Point mutations in a minibinder against an Arthrobacter transcription initiation protein

The starting design was a 90-residue helical minibinder, modelled with its fourth helix lying across strands and helices of a transcription initiation protein from Arthrobacter.

Target sequence, possibly a single domain: MDEFVILLPDDEAAWERLGPAGQEAVYEQHREFARRLEEGGHVLAGGAELDPPRTAKTVRRVAGRTIVSDGPPTDAAEQLSGFYLVQTADPEGLVQACSLLAAGSPVEIRRVARHDTD

Starting binder sequence: SRELRMPVEVIERIIRNVVRRYPDIRDIRELDRLKRELEGASEEEREEIFRRIVATGERVVEDVRRKHPGRRGGVILLTQLEQVIRALAN

A model of the two together, with the target as the first chain:
């Protein structure tokens, strides 16, 4: 089995604009995603919910100095709400299941690098 | 005997995170106790503990959705708890 990281976007303002009915639909989409993972034999190996992006620390080196600032990097990096780690023998099935999570913003799925030798 | 597909350490971490996130949910202390029982359980004891985690976890999911409908941060964690429930009910 290979392992994949599934990167979930964060947009607090868009979440608030959904209202109660839209937010309930998101919960239901994630519940269906969990069902699809089980049906497809995909194994949850880890993950985390992240605190809001405003709580992050950013560390840079500028002219040999370390600079620490509050919040995420100011360049156009995407914001994350969390991630899943999933082990699967069927990556195409995992990608199809993740379509349930992509209704508003795109979800990135990237394989964890293999470092095995013969 | 049946092999568990999800590592027990993942199950324990997810339950710990749910307990920390939702301390005001009715059955949350029971879920935490069941997690601790699982940590020390023999193979024979696990089957009953799993059934109780499934039943308690289902109630926790329902109660969180009812009490915290507007909380975005809970969707990922509840999805992980749903996966635990499905893995243990199998």
């Amino acid at each position: 089995m290979d392992e994949f990281v599934i990167l979930l976007p964060d947009d607090e303002a868009a979440w608030e604009r959904l209202g109660p009915a839209g937010q309930e639909a998101v919960y239901e989409q994630h519940r269906e995603f969990a069902r699809r993972l089980e049906e497809g034999g995909h194994v949850l190996a880890g993950g985390a919910e992240l605190d809001p992006p405003r709580t992050a620390k950013t560390v840079r080196r500028v002219a040999g100095r370390t600079i620490v600032s509050d919040g995420p990097p100011t360049d156009a990096a995407e914001q994350l709400s969390g991630f899943y780690l999933v082990q699967t023998a069927d990556p195409e099935g995992l990608v199809q299941a993740c379509s349930l999570l992509a209704a508003g913003s795109p979800v990135e799925i990237r394989r964890v690098a293999r470092h095995d030798t013969d | 005997s049946r092999e568990l597909r999800m590592p027990v350490e993942v199950i324990e971490r997810i339950i710990r995170n749910v307990v920390r996130r939702y301390p005001d949910i009715r059955d949350i202390r029971e879920l935490d106790r069941l997690k601790r029982e699982l940590e020390g359980a023999s193979e024979e004891e696990r089957e009953e503990i799993f059934r109780r985690i499934v039943a308690t976890g289902e109630r926790v999911v329902e109660d969180v959705r009812r009490k915290h409908p507007g909380r975005r941060g809970g969707v990922i964690l509840l999805t992980q708890l749903e996966q635990v429930i499905r893995a243990l009910a199998n």

Along helix 4, binder V75, I76 and T79 met a largely aromatic surface that included target W15, Y27, H30 and Y84, while the end of the helix reached target R31, R35 and E38. The binder's N-terminal region rested on the target strand carrying L44 and A45.

All structures, and all gains, losses and unchanged outcomes, were computed rather than measured. Each candidate carried one mutation and was compared with the template, the best design up to that point.

1. R86P replaced a helix 4 arginine that lay against target R35 and E38. The mutation was predicted to weaken binding. Proline kept only the E38 contact. It removed a positive charge from beside target R35, but its tendency to disrupt helices and its reduced packing probably outweighed that relief.

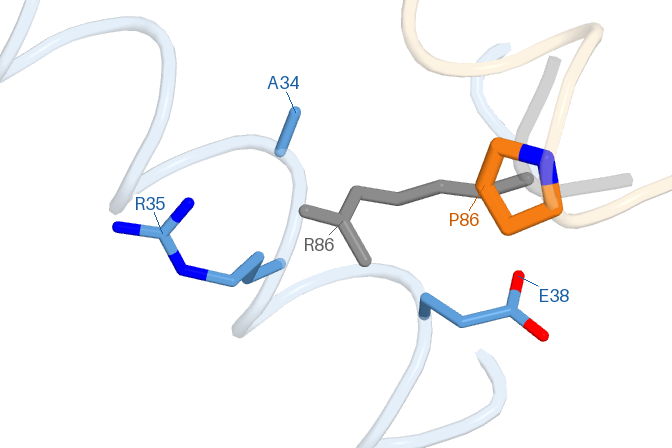
R86P beside target A34, R35 and E38, with the old side chain gray, the new one orange and target residues blue. Here and below, any dashes link polar atoms that lie close in one sampled model; the discussion ignores those that don't recur across predictions.

2. T79Y changed a threonine in the middle of helix 4 that touched target F33 and hydrogen-bonded to H30 and Y84. This candidate was predicted to bind far worse. It could not be placed reliably on the target, possibly because the space among those rings was too small for tyrosine.

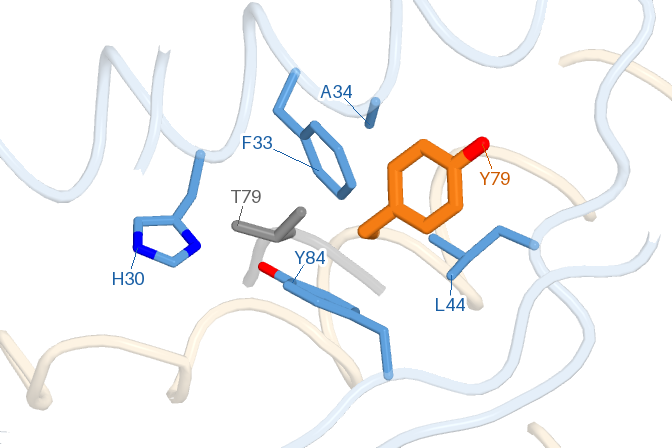
T79Y among target H30, F33, A34, L44 and Y84.

3. R86L exchanged the arginine beside target R35 and E38 for leucine. It was predicted to boost binding and became the template. Leucine packed against target A34, R35 and E38, probably removing the repulsion from R35 while, unlike proline, supporting the helix.

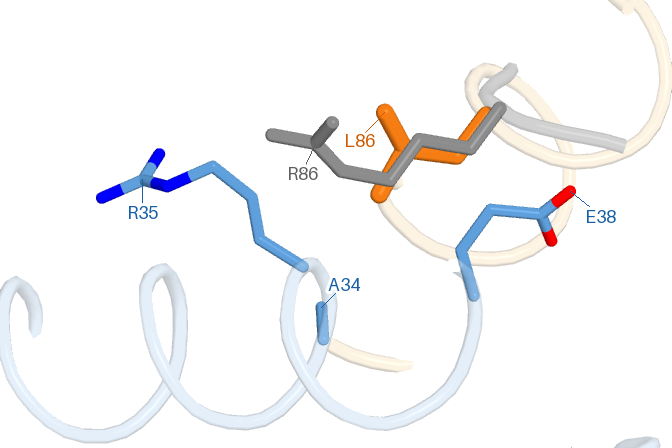
R86L with target A34, R35 and E38.

4. I76R altered a helix 4 isoleucine seated on target strand residues L8, S81, G82 and Y84. The mutation was predicted to destabilize the complex severely, and no dependable binding geometry emerged. A long, charged side chain was probably hard to bury against this mostly nonpolar surface.

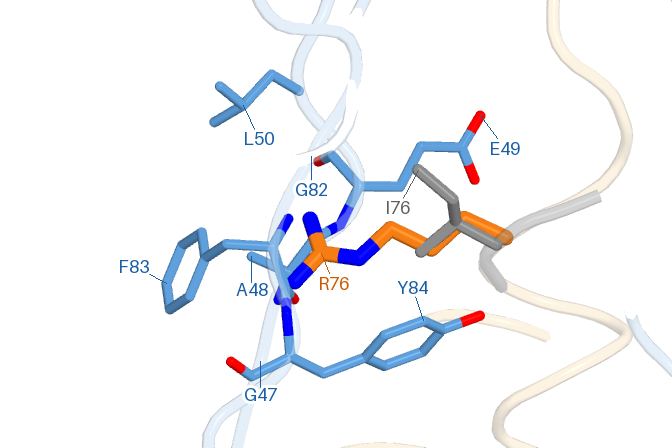
I76R overlaid on the template's pose, near target G47 to L50 and G82 to Y84.

5. R71D reversed a charge in the loop before helix 4, where arginine paired with target D10 and touched P52, close to R54. It was predicted to strengthen binding and was carried forward. D71 made a backbone hydrogen bond with target Y27, and binder R72 regained a salt bridge to target D10. These bonds, or the end of repulsion from target R54, may have accounted for the gain.

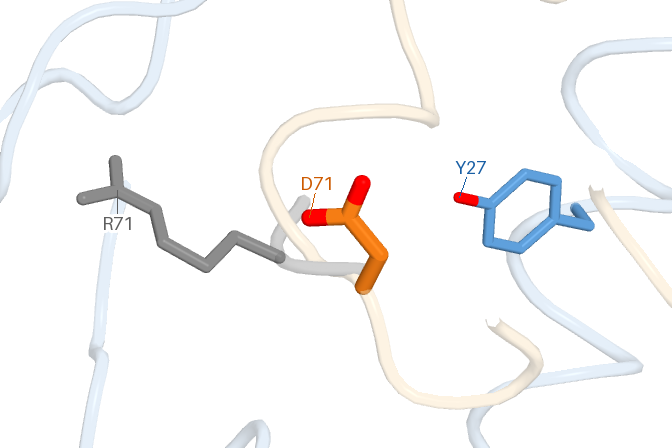
R71D near target Y27, with the previous binder overlaid on the new pose.

6. E82R reversed the charge of a helix 4 glutamate that formed a salt bridge with target R31. Binding was predicted to stay about the same. The arginine still packed against target R31 despite their like charges, suggesting that the ion pair contributed little.

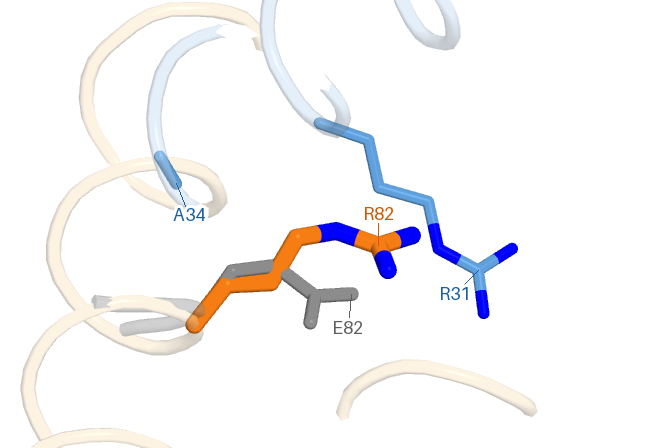
E82R beside target R31 and A34.

7. A87V enlarged a residue late in helix 4 that only grazed target E38. The candidate was predicted to bind about as well as the template and was not retained. Valine made equally marginal contact, apparently too far out for its extra carbons to matter.

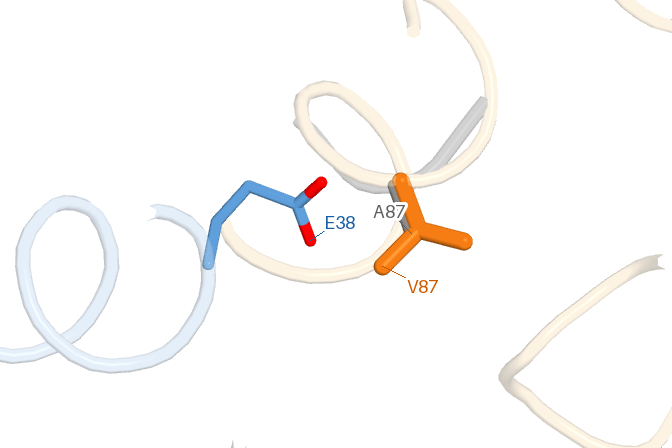
A87V near target E38.

8. N90H replaced the binder's last residue, which hydrogen-bonded to target E38. The mutation was predicted to leave binding essentially unchanged. Histidine found no lasting partner, so the bond from this presumably mobile terminus appeared dispensable.

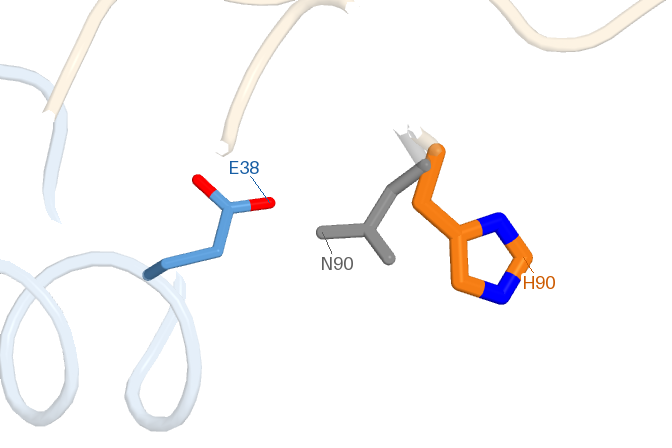
N90H with target E38.

9. R2H changed an arginine in the N-terminal loop that brushed target E38. It was predicted neither to strengthen nor to weaken binding appreciably. Histidine made no persistent contact, consistent with a peripheral position.

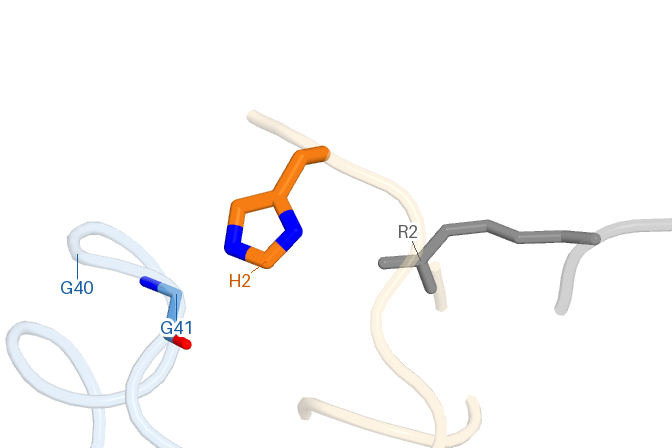
R2H near target G40 and G41, with the template overlaid on the new pose.

10. V75Y replaced a helix 4 valine nestled among target W15, V26, Y27 and H30. It was predicted to diminish binding sharply. Tyrosine touched the same residues, but binder I76 lost a backbone hydrogen bond to target E49. The larger ring may have kept the helix from seating properly.

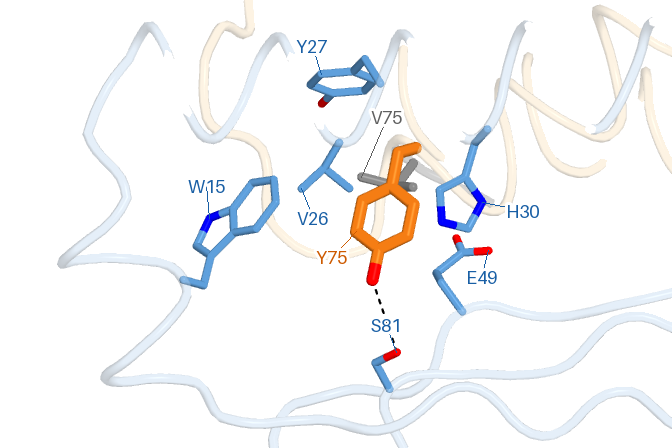
V75Y among target W15, V26, Y27, H30, E49 and S81.

11. T79N substituted asparagine for the threonine that lay against target H30 and hydrogen-bonded to Y84. The candidate was predicted to bind much worse. Asparagine kept both interactions, so its own contacts did not explain the drop. Burying a more polar amide, or losing threonine's β-branched shape, may have been costly.

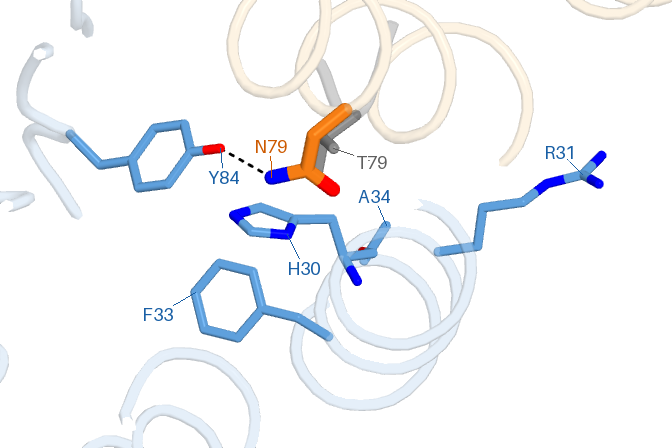
T79N with target H30, R31, F33, A34 and Y84.

12. Q83S shortened a helix 4 glutamine that touched target L37 and L44 and hydrogen-bonded to E38. It was predicted to stabilize the complex and joined R86L and R71D in the template. Serine retained only the L44 contact, while binder Q80 gained packing against target G46 and binder R72 switched from target D10 to D11. The smaller side chain perhaps let the helix settle more favorably.

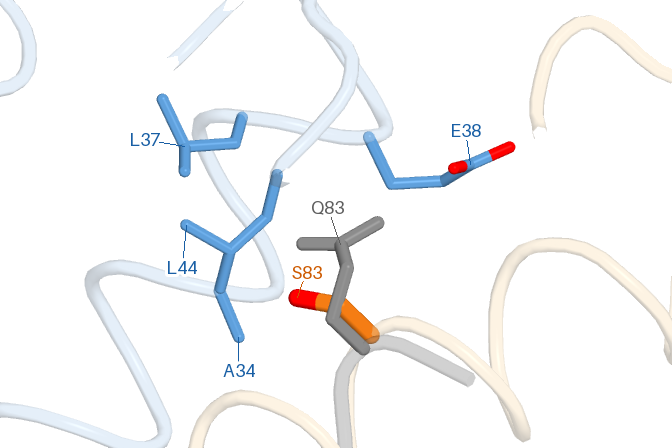
Q83S beside target A34, L37, E38 and L44.

13. I76A trimmed the isoleucine that now contacted target L8, G47, A48, E49, G82 and Y84. The mutation was predicted to weaken binding. Alanine preserved the backbone hydrogen bond to target E49 but no longer reached L8, G47 or G82, probably leaving the pocket underfilled.

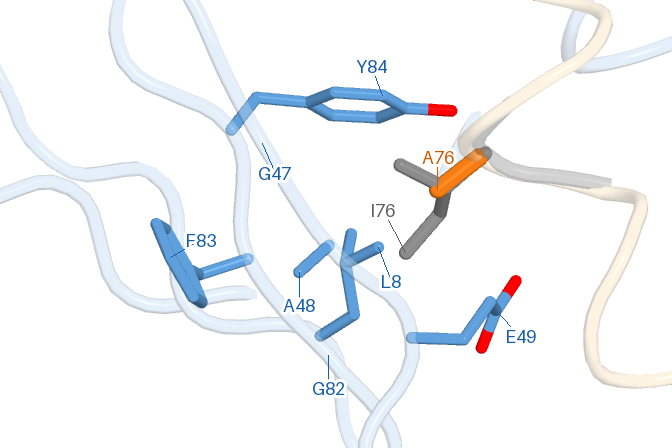
I76A with target L8, G47 to E49 and G82 to Y84.

14. T79I placed isoleucine where threonine met target H30 and Y84. Binding was predicted to change little, and the template kept threonine. Isoleucine gave up the hydrogen bond to target Y84 but added packing against Y27 and R31. Together with T79Y and T79N, this suggested that a compact, β-branched shape mattered more than the bond.

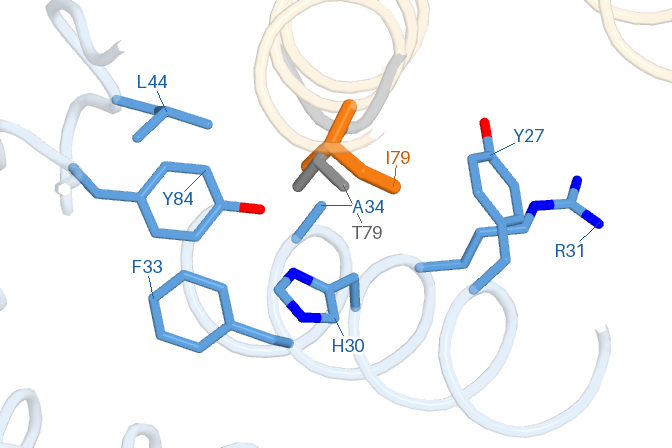
T79I among target Y27, H30, R31, F33 and Y84.

15. V75I added one carbon to the valine contacting target W15, V26, Y27 and H30. The candidate was predicted to bind similarly, and valine stayed. Isoleucine lost target V26, kept the three rings and gained a backbone hydrogen bond to E49. The site seemed to tolerate modest aliphatic growth, though not the bulk of tyrosine.

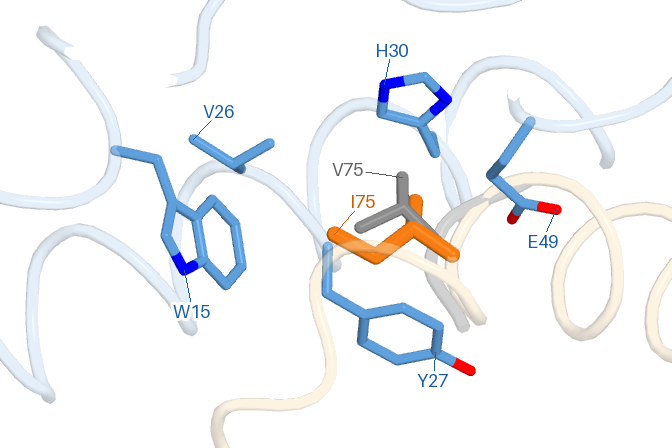
V75I beside target W15, V26, Y27, H30 and E49.

16. R5K altered an N-terminal loop arginine resting on target V43. The predicted effect on binding was neutral. Lysine made the same contact, as might be expected of another long, positively charged side chain.

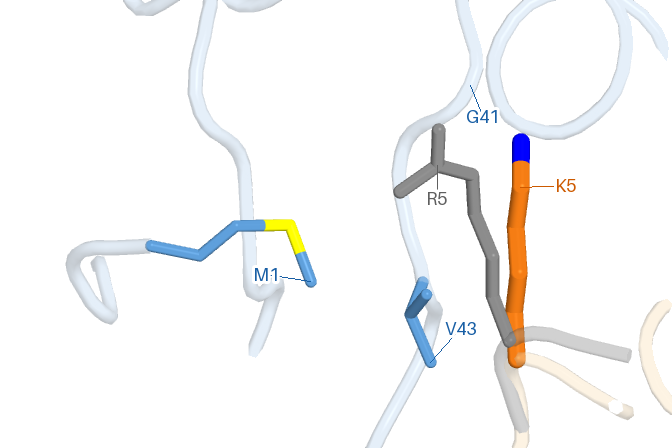
R5K near target M1, G41 and V43.

17. R72M replaced the arginine at the start of helix 4, which paired with target D11 and lay against W15. It was predicted to diminish binding. Methionine packed against target E12 and W15 but could form no salt bridge, suggesting that this acidic patch preferred a positive charge.

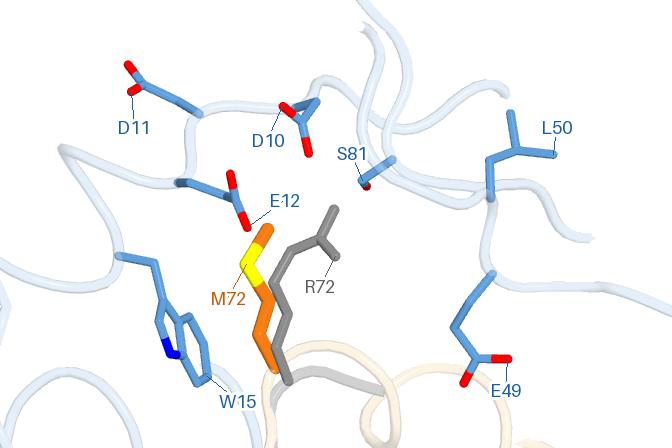
R72M with target D10, D11, E12, W15 and E49.

18. V10F enlarged a helix 1 valine that touched target A45. The candidate was predicted to bind worse. Phenylalanine spread across target L44, A45 and G46, while binder M6 lost target V43 and binder I76 lost target G47. The ring may have made its contacts by displacing other parts of the binder.

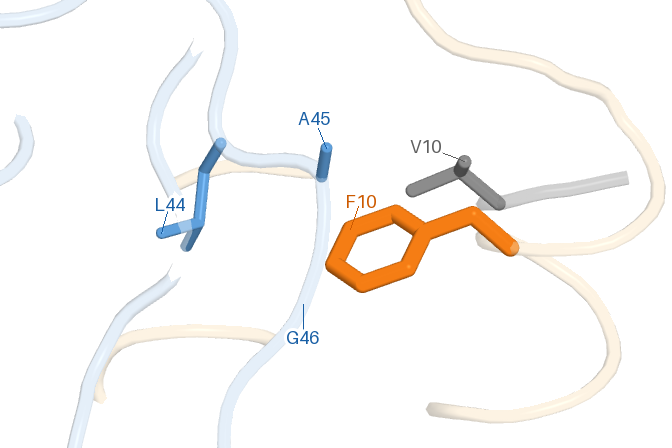
V10F against target L44, A45 and G46.

The best design overall was candidate 12, which combined R71D, Q83S and R86L and was predicted to bind far better than the starting design.

Final binder sequence: SRELRMPVEVIERIIRNVVRRYPDIRDIRELDRLKRELEGASEEEREEIFRRIVATGERVVEDVRRKHPGDRGGVILLTQLESVILALAN

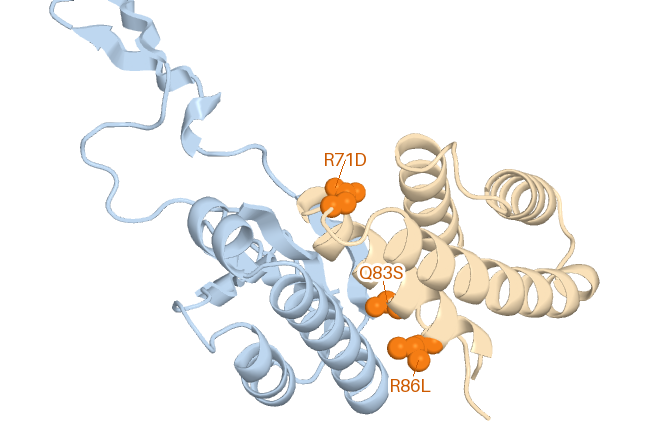
The final complex, with the target pale blue, the binder pale orange and the side chains changed by R71D, Q83S and R86L as orange spheres.

The predictions favored an interface carried by binder helix 4, with side chains closely sized to the target's aromatic and strand surfaces. Its core took valine or isoleucine at binder position 75, isoleucine at 76, and threonine or isoleucine at 79. Around these, the preferred binder residues were aspartate at 71, arginine at 72 facing target D10 and D11, a small serine at 83 against target L44, and a nonpolar leucine at 86 beside target R35. Binder positions 2, 5, 82, 87 and 90 each tolerated the one substitution tried.

The predictions argued most strongly against tyrosine at binder positions 75 and 79, asparagine at 79 and arginine at 76. They also disfavored shrinking 76 to alanine, exchanging the charge at 72 for methionine, placing proline at 86 and adding aromatic bulk at 10.